Our target was a cyclophilin-like domain-containing protein from Ruminococcus, possibly just one domain of the full protein.

The target's sequence: MAYEAHLTRADLWVYDKEPITFDEVKALTLPDGFEAVENCTFSDGAVSISLGKCAVYTRPDGVKNFLIFGNGAPSFKILSEEDAKPFIKLAELLGAKVQGDDGEIYTHEGVQWE

The starting binder, a nanobody: DVQLVESGGGVVQPGGSLRLSCVASGYSVSSYGTGWYRQAPGKEREKVAHINRLGFTAYADSAKGRFTISRDESKNTVYLQMNSLRPEDTAAYYCRADDIKMELEYWGQGTLVTVSS

A model of the two together, with the target as the first chain:
């Protein structure tokens, strides 16, 4: 099962009633590695799937992660604390935090519970 | 039926150690986040430590460097190892499992920790 983290200004991402929008992100001078994409696609070489609007982060080694907009607070898949670091930078520009599915907060100082 | 049972509390001298256990039944501990909370007499319940479904841990400032939360899936148990205990750590300690998406929460009954000379 995929574990996600959310960019939110709310106390809990699940109750976010004023979610960050794609247009807000598009208007930023984005941190290095990010691109706002209107018609984001994922391809595995044989099939292309439309993800709609997203902010794509590309690591220096070429691996991509996708911030997806549409259902409440925008979210990205997280497999390690390292995956959160570029999104912490993006969240700061938006006055927001990065909150995992279980409510923990990812910060430059590490994972926090409050 | 979901149930959480804490154990391992007791009386210990300052500087001592205790290991609390939170044994879950009715679900797998890897399916929910689990937190430890504490409440001293006359005080508000406060967060102590958390482990998420992926095993990432986070601590309150009062616990960092002294307490360690861990999970043993084979025993369906979450632990809180408390080292360098101080009198101000005296409290009832509770474990909590939740699923924020499903708006579910479950609490244990608590286990008492007393740190005194």
């Amino acid at each position: 099962m995929a574990y996600e983290a959310h960019l939110t200004r709310a106390d809990l991402w699940v109750y976010d009633k004023e979610p960050i929008t794609f247009d807000e992100v598009k208007a930023l001078t984005l941190p290095d590695g990010f691109e706002a994409v209107e018609n984001c696609t994922f391809s595995d070489g044989a099939v292309s799937i439309s993800l709609g609007k997203c902010a794509v982060y590309t690591r220096p080694d070429g691996v991509k992660n996708f911030l997806i907009f549409g259902n409440g607070a925008p979210s990205f898949k997280i497999l390690s604390e390292e995956d959160a670091k570029p999104f912490i930078k993006l969240a700061e520009l938006l006055g927001a935090k990065v909150q995992g599915d279980d409510g923990e907060i990812y910060t430059h100082e590490g994972v926090q519970w409050e | 039926d979901v149930q959480l049972v804490e154990s391992g509390g007791g009386v210990v001298q300052p500087g001592g150690s205790l290991r609390l256990s939170c044994v879950a039944s009715g679900y797998s501990v890897s399916s929910y986040g689990t937190g430890w909370y504490r409440q001293a007499p006359g005080k508000e319940r406060e967060k102590v430590a958390h482990i998420n479904r992926l095993g990432f841990t986070a601590y309150a400032d009062s616990a960092k460097g002294r307490f360690t939360i861990s999970r043993d899936e084979s025993k369906n148990t979450v632990y809180l190892q408390m080292n360098s205990l101080r009198p101000e750590d005296t409290a009832a300690y509770y474990c909590r499992a939740d699923d924020i998406k499903m708006e579910l929460e479950y609490w244990g009954q608590g286990t008492l920790v007393t740190v005194s000379s």

The site combined strand residues Gly103, Glu104 and Tyr106 of the target with its loop residues Tyr3, Leu12 to Val14, Ile78, Leu79, Asp101, Asp102 and Val111 to Glu114. Numbering ran sequentially along each chain, with no antibody scheme. All the structures and binding effects here were inferred by computation, not observed. The starting nanobody, which could not be placed confidently on the target, served as the first lead.

When isoleucine 100 in the binder's CDR3 was changed to leucine, predicted binding went up. The model now settled on a pose, with Leu100 resting against the target's Asp102. The two side chains are equal in size, but leucine branches farther from the backbone, which may have suited this spot. This variant became the current lead.

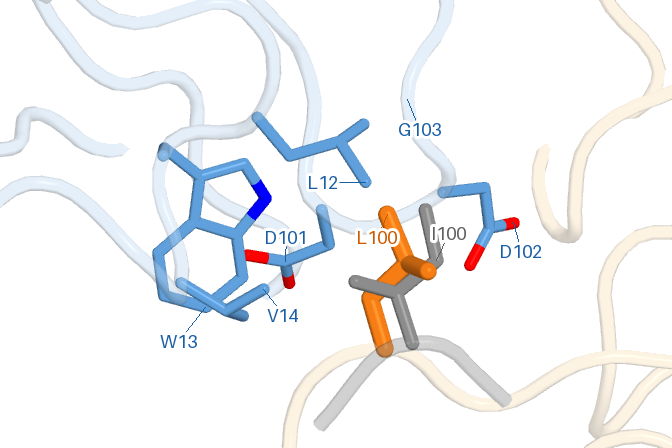
Isoleucine 100 to leucine near the target's Trp13, Asp101 and Asp102, with the old side chain gray, the new one orange and target residues blue. In every panel, a dashed line is a polar contact in that particular model; the text counts only contacts that most of the models share.

Predicted binding after glycine 33 to tyrosine, in CDR1, was far weaker. The glycine's backbone had hydrogen-bonded to the target's Asp102, and with tyrosine there was no reliable pose. So close an approach probably left no room for a ring. The lead was unchanged.

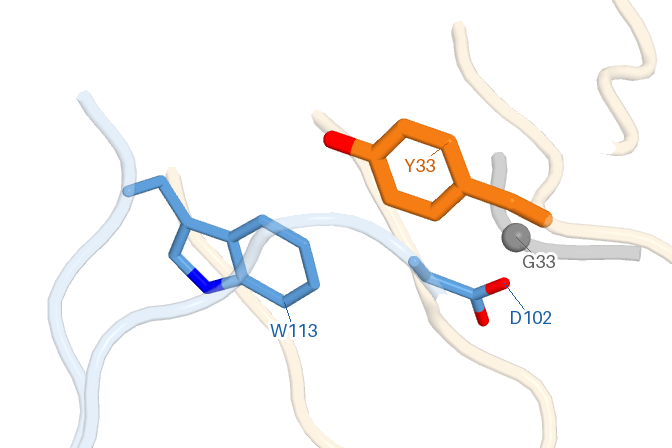
Glycine 33 to tyrosine, with the target's Asp102 and Trp113.

Next to the current lead, a variant combining glycine 35 to glutamine in CDR1 with alanine 58 to serine in CDR2 was predicted to bind better. Gln35 reached the target's Trp113, where glycine had made no lasting contact, while Ser58 kept alanine's packing on the target's Val111, Gln112 and Trp113. The binder's His50 gained a hydrogen bond to the target's Asp102, though its Lys101 lost salt bridges to the target's Glu4 and Asp101. Covering more of the tryptophan plausibly helped, but neither replacement was tested alone. Both were carried forward.

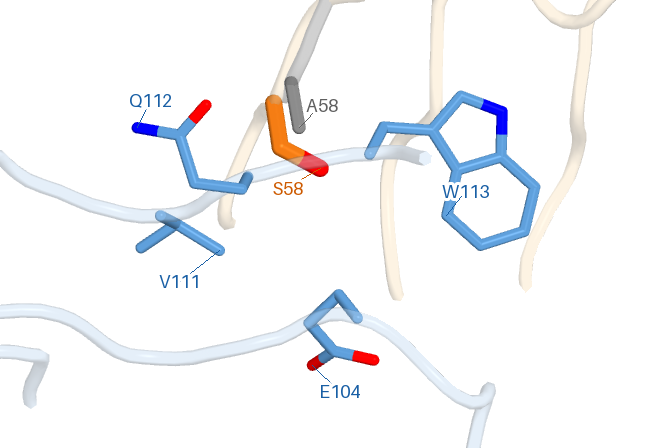
Alanine 58 to serine, with the target's Val111, Gln112 and Trp113.

With glycine 33 to tyrosine, leucine 54 to phenylalanine and glutamate 103 to tyrosine made together, predicted binding fell sharply. In the lead, these positions had respectively grazed the target's Asp102, packed on its Tyr3 and brushed its Tyr15. The variant had no dependable pose and was dropped. Tyr33 could have been enough to explain that, so little was learned about the other two.

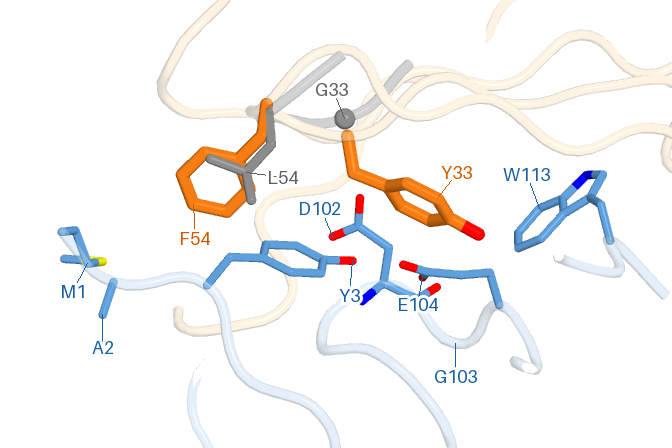
Leucine 54 to phenylalanine and glycine 33 to tyrosine, overlaid on the earlier design's pose near the target's Tyr3 and Asp102.

Modelled binding after glutamate 103 to proline, in CDR3, was weaker. The glutamate had only brushed the target's Tyr15, and proline made no stable contact. So small a change in contacts hardly explained the result, although proline may have constrained the loop. Glutamate stayed.

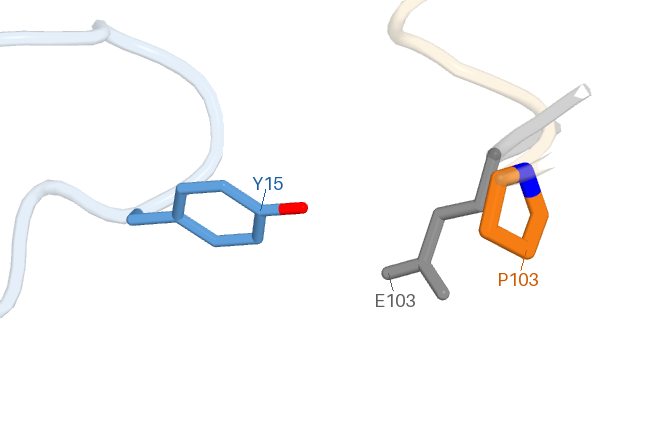
Glutamate 103 to proline, with the target's Tyr15.

Compared with the current lead, the histidine 50 to methionine variant was expected to bind worse. This CDR2 histidine had hydrogen-bonded to the target's Asp102 and packed against it, Glu104 and Trp113. Methionine kept only the last two contacts, and the binder's Arg53 also lost a salt bridge to the target's Asp101. Despite new contacts from the binder's Asn52, this acidic patch seemed to prefer a hydrogen-bond donor at position 50, and histidine was retained.

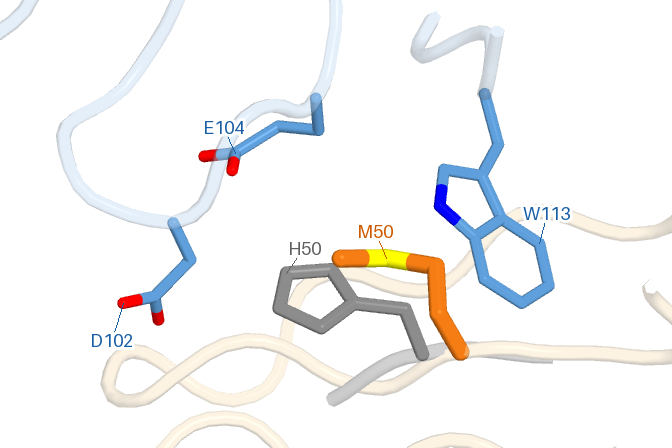
Histidine 50 to methionine, with the target's Asp102, Glu104 and Trp113.

When glycine 33 to tyrosine was tried alone on this lead, predicted binding dropped steeply. A light touch on the target's Asp102 gave way to a complex that could not be modelled with confidence. The replacements at 35 and 58 had apparently made no room for the ring, and the lead stood.

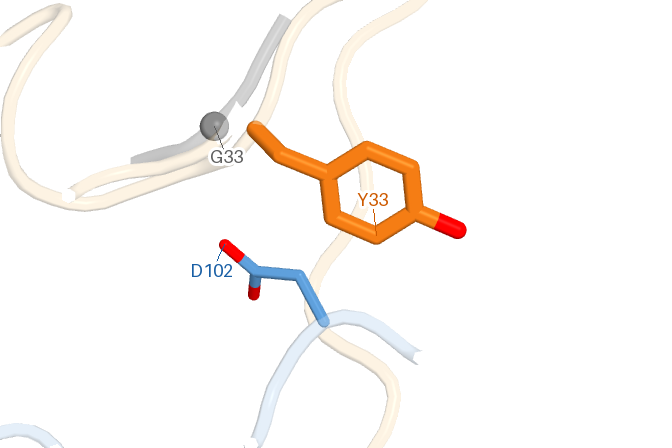
Glycine 33 to tyrosine beside the target's Asp102.

Computed binding after glycine 33 to alanine was stronger. Where glycine had only skimmed the target's Asp102, the methyl group packed against it. The binder's His50 shifted its hydrogen bond to that aspartate's backbone, and its Asn52 gained a hydrogen bond to the target's Tyr3. The gap seemed big enough for a methyl but too small for a ring. This became the current lead.

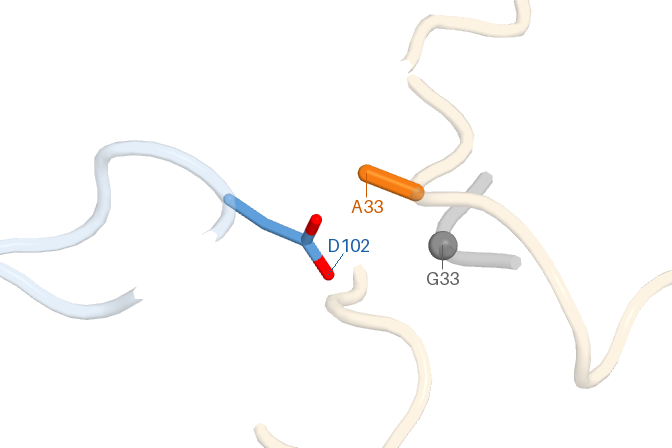
Glycine 33 to alanine beside the target's Asp102.

Next to that lead, the methionine 102 to leucine variant was predicted to bind about equally well. Neither side chain at this CDR3 position held a contact with the target, so exchanging one hydrophobic residue for another presumably mattered little. Methionine was kept.

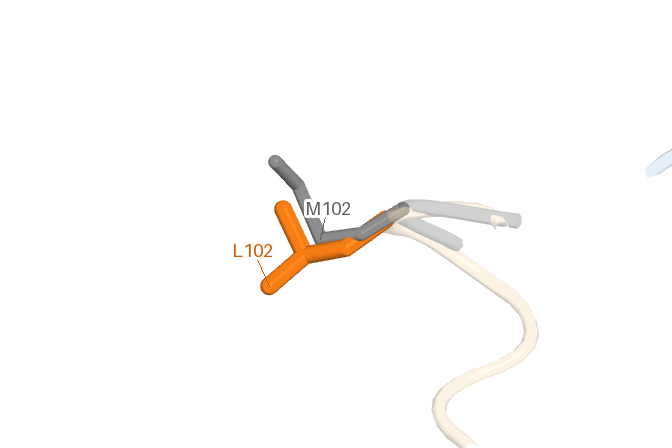
Methionine 102 to leucine, with no target residue near enough to draw.

Making serine 58 to phenylalanine along with glutamate 103 to methionine sent predicted binding far down. Phe58 still met the target's Trp113 but lost serine's contacts with Val111 and Gln112, while Met103 packed on the target's Tyr15, which glutamate had merely grazed. The binder's Tyr37 came off Trp113, and its His50 traded the hydrogen bond to the target's Asp102 backbone for one to Trp113. Crowding at 58 was a plausible cause, though it was not isolated. Neither replacement was kept.

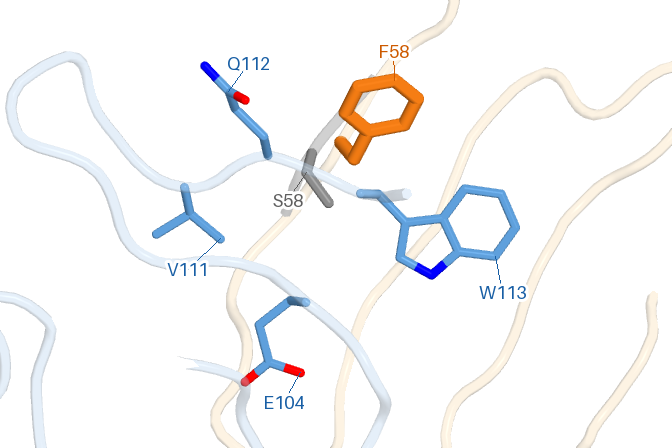
Serine 58 to phenylalanine, with the target's Val111, Gln112 and Trp113.

Predicted binding after asparagine 52 to tryptophan and tyrosine 59 to phenylalanine, both in CDR2, was much weaker. Asn52 had hydrogen-bonded to the target's Tyr3 and Glu104. Tryptophan lost those bonds and spread toward the target's Val111, Gln112 and Trp113, while position 59 stayed at the fringe of Trp113. The binder's Gln35 and Tyr37 left Trp113, and its His50 lost the backbone hydrogen bond. The bulky ring may have displaced better contacts than it made, and the pair was set aside.

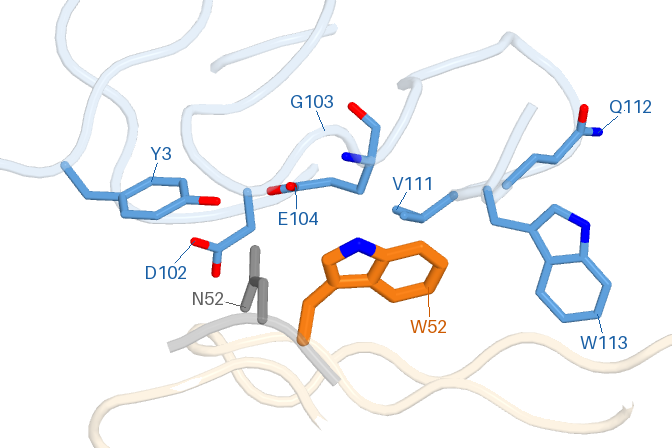
Asparagine 52 to tryptophan, with the target's Tyr3, Asp102, Glu104 and Trp113.

Against the current lead, a variant with phenylalanine 56 to valine, aspartate 98 to threonine and aspartate 99 to histidine was predicted to bind better. In CDR2, Phe56 had lain on the target's Ser80, Glu81 and Tyr106, whereas valine met its Val111. The binder's Arg53 gained a salt bridge to the target's Asp101, and its Leu54 reached the target's Leu79. CDR3 positions 98 and 99 had no persistent contact before or after, but shedding negative charge near an acidic site may have helped. The credit could not be divided, and all three entered the lead.

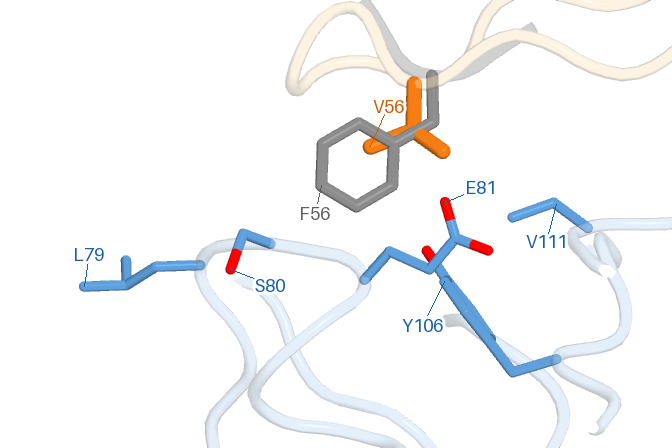
Phenylalanine 56 to valine, with the target's Ser80, Glu81, Tyr106 and Val111.

When lysine 101 in CDR3 was changed to methionine, predicted binding stayed about where it was. Both side chains lay against the target's Trp13, suggesting that this contact relied on the long hydrocarbon portion more than on the charge. Lysine remained.

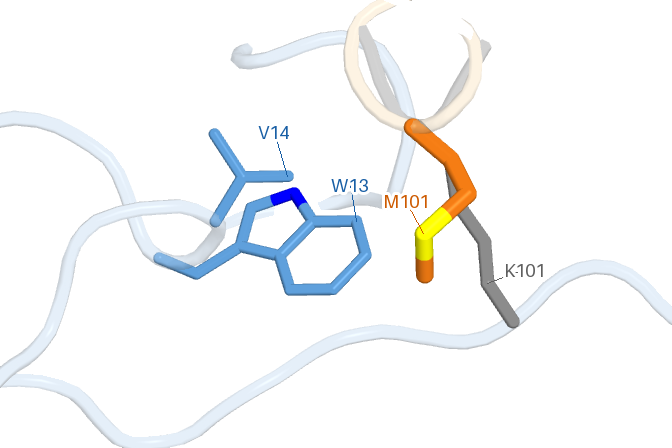
Lysine 101 to methionine, with the target's Trp13 and Val14.

Modelled binding after alanine 33 to glutamate and leucine 100 to valine was far weaker. Both original residues had packed on the target's Asp102, and without them no trustworthy pose emerged. Glutamate would bring bulk and a like charge to that aspartate, while valine is shorter than leucine and branches nearer the backbone. Either could have been responsible, and neither was adopted.

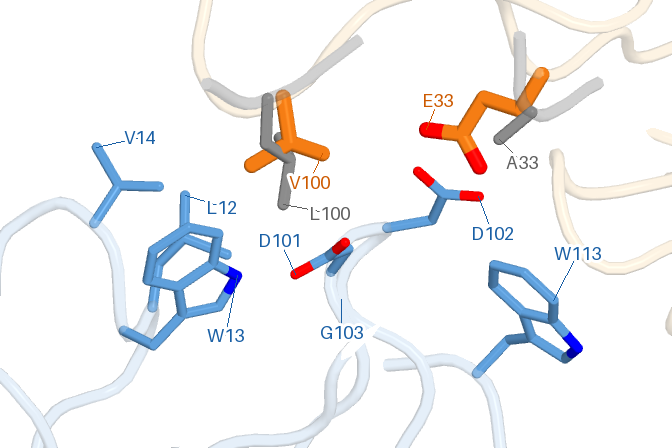
Leucine 100 to valine and alanine 33 to glutamate, with the target's Trp13, Asp101 and Asp102.

Relative to the current lead, the leucine 100 to aspartate variant was expected to bind far worse. Leucine's packing on the target's Asp102 was gone, and the binder had no convincing placement. Aspartate branches where leucine does, so the likely trouble was a negative charge beside the target's Asp101 and Asp102. Leucine stayed.

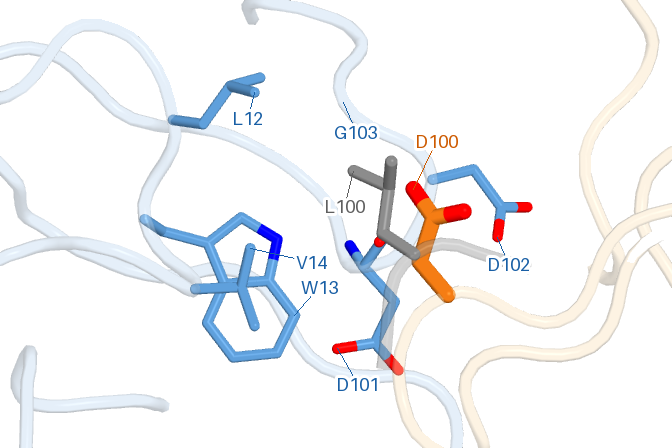
Leucine 100 to aspartate, with the target's Asp101 and Asp102.

With valine 56 to phenylalanine and glutamate 103 to glycine, predicted binding held roughly level. The restored ring left the target's Val111 and returned to its Ser80, Glu81 and Tyr106, and position 103 had no regular contact either way. Unless the two effects cancelled, position 56 accepted either residue, which cast doubt on valine as the source of the earlier gain. The lead did not change.

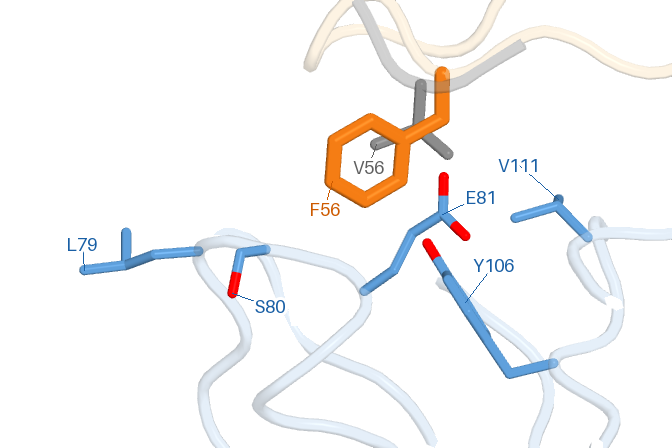
Valine 56 to phenylalanine, with the target's Ser80, Glu81, Tyr106 and Val111.

Computed binding after arginine 53 to proline, in CDR2, was much weaker. Arginine had formed salt bridges with the target's Asp101 and Asp102, hydrogen-bonded to Asp102 through its own backbone, and packed on Tyr3. Proline, with neither a charge nor a backbone NH, kept only the Tyr3 contact. The binder's Gln35 and Tyr37 also slipped off the target's Trp113, suggesting that arginine helped hold the whole pose. It was retained.

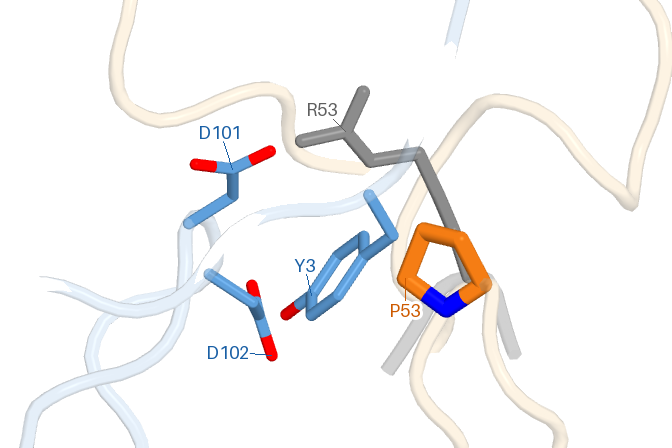
Arginine 53 to proline, with the target's Tyr3, Asp101 and Asp102.

Next to the current lead, the asparagine 52 to glycine variant was predicted to bind far worse. The hydrogen bonds to the target's Tyr3 and Glu104 vanished, leaving only a faint touch on its Asp102. Again the binder's Gln35 and Tyr37 lost the target's Trp113, and its His50 lost the backbone hydrogen bond. Together with the tryptophan variant, this pointed to a need for a compact polar side chain, and asparagine stayed.

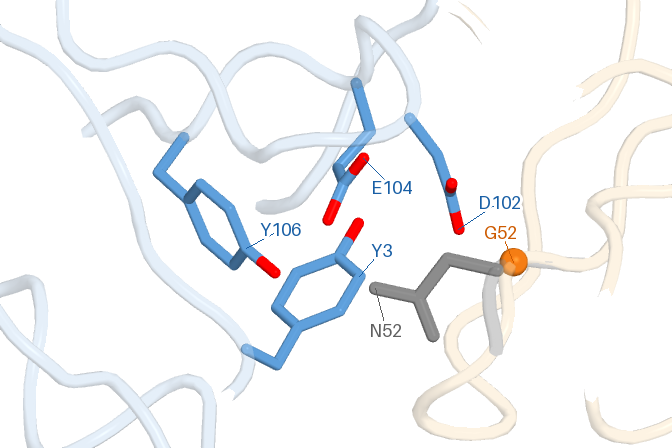
Asparagine 52 to glycine, with the target's Tyr3, Asp102 and Glu104.

When alanine 33 to aspartate was combined with leucine 100 to isoleucine, predicted binding fell a long way. Both positions had rested on the target's Asp102, and the variant yielded no secure pose. It put an acid beside an acid and restored the isoleucine of the starting design, so either replacement could have done the damage. Both were discarded.

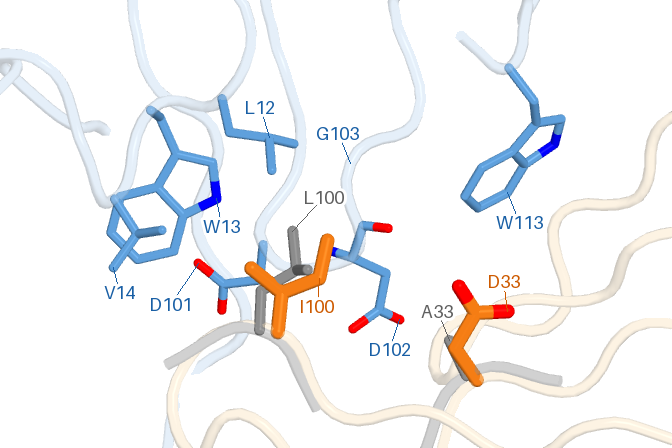
Leucine 100 to isoleucine and alanine 33 to aspartate, with the target's Trp13, Asp101 and Asp102.

The best design overall was therefore the lead carrying Ala33, Gln35, Val56, Ser58, Thr98, His99 and Leu100. It had a confidently modelled interface and was predicted to bind far better than the start.

Its sequence: DVQLVESGGGVVQPGGSLRLSCVASGYSVSSYATQWYRQAPGKEREKVAHINRLGVTSYADSAKGRFTISRDESKNTVYLQMNSLRPEDTAAYYCRATHLKMELEYWGQGTLVTVSS

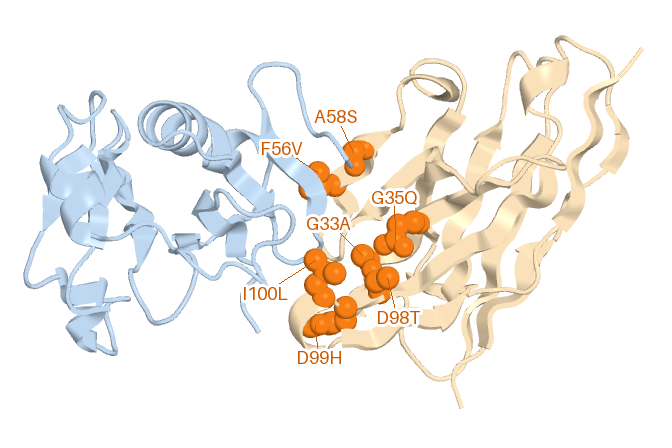
The whole final complex, with the target pale blue, the binder pale orange and side chains that differ from the start as orange spheres.

So what did this target want? The predictions favored a binder that closely surrounded the target's Asp102, with a small alanine at 33 and a leucine at 100. They favored polar partners from CDR2: His50 bonding to that aspartate's backbone, Asn52 bonding to the target's Tyr3 and Glu104, and a positive Arg53 pairing with its Asp101 and Asp102.

The favored design also covered the target's Trp113 with Gln35, His50 and the framework residues Tyr37 and Lys47. At the edges, the binder's Leu54 lay on the target's Tyr3 and Leu79, a small residue at 58 fitted against its Val111 and Gln112, and a long side chain at 101 met its Trp13. Binder positions 56 and 102 appeared tolerant of the hydrophobic alternatives tried.

The predictions argued against tyrosine at binder position 33, aspartate or isoleucine at 100, proline at 53 or 103, and giving up the hydrogen-bonding side chains at 50 and 52. Acids at 33 and large rings at 52 or 58 also looked unfavorable, though they were only seen alongside other replacements.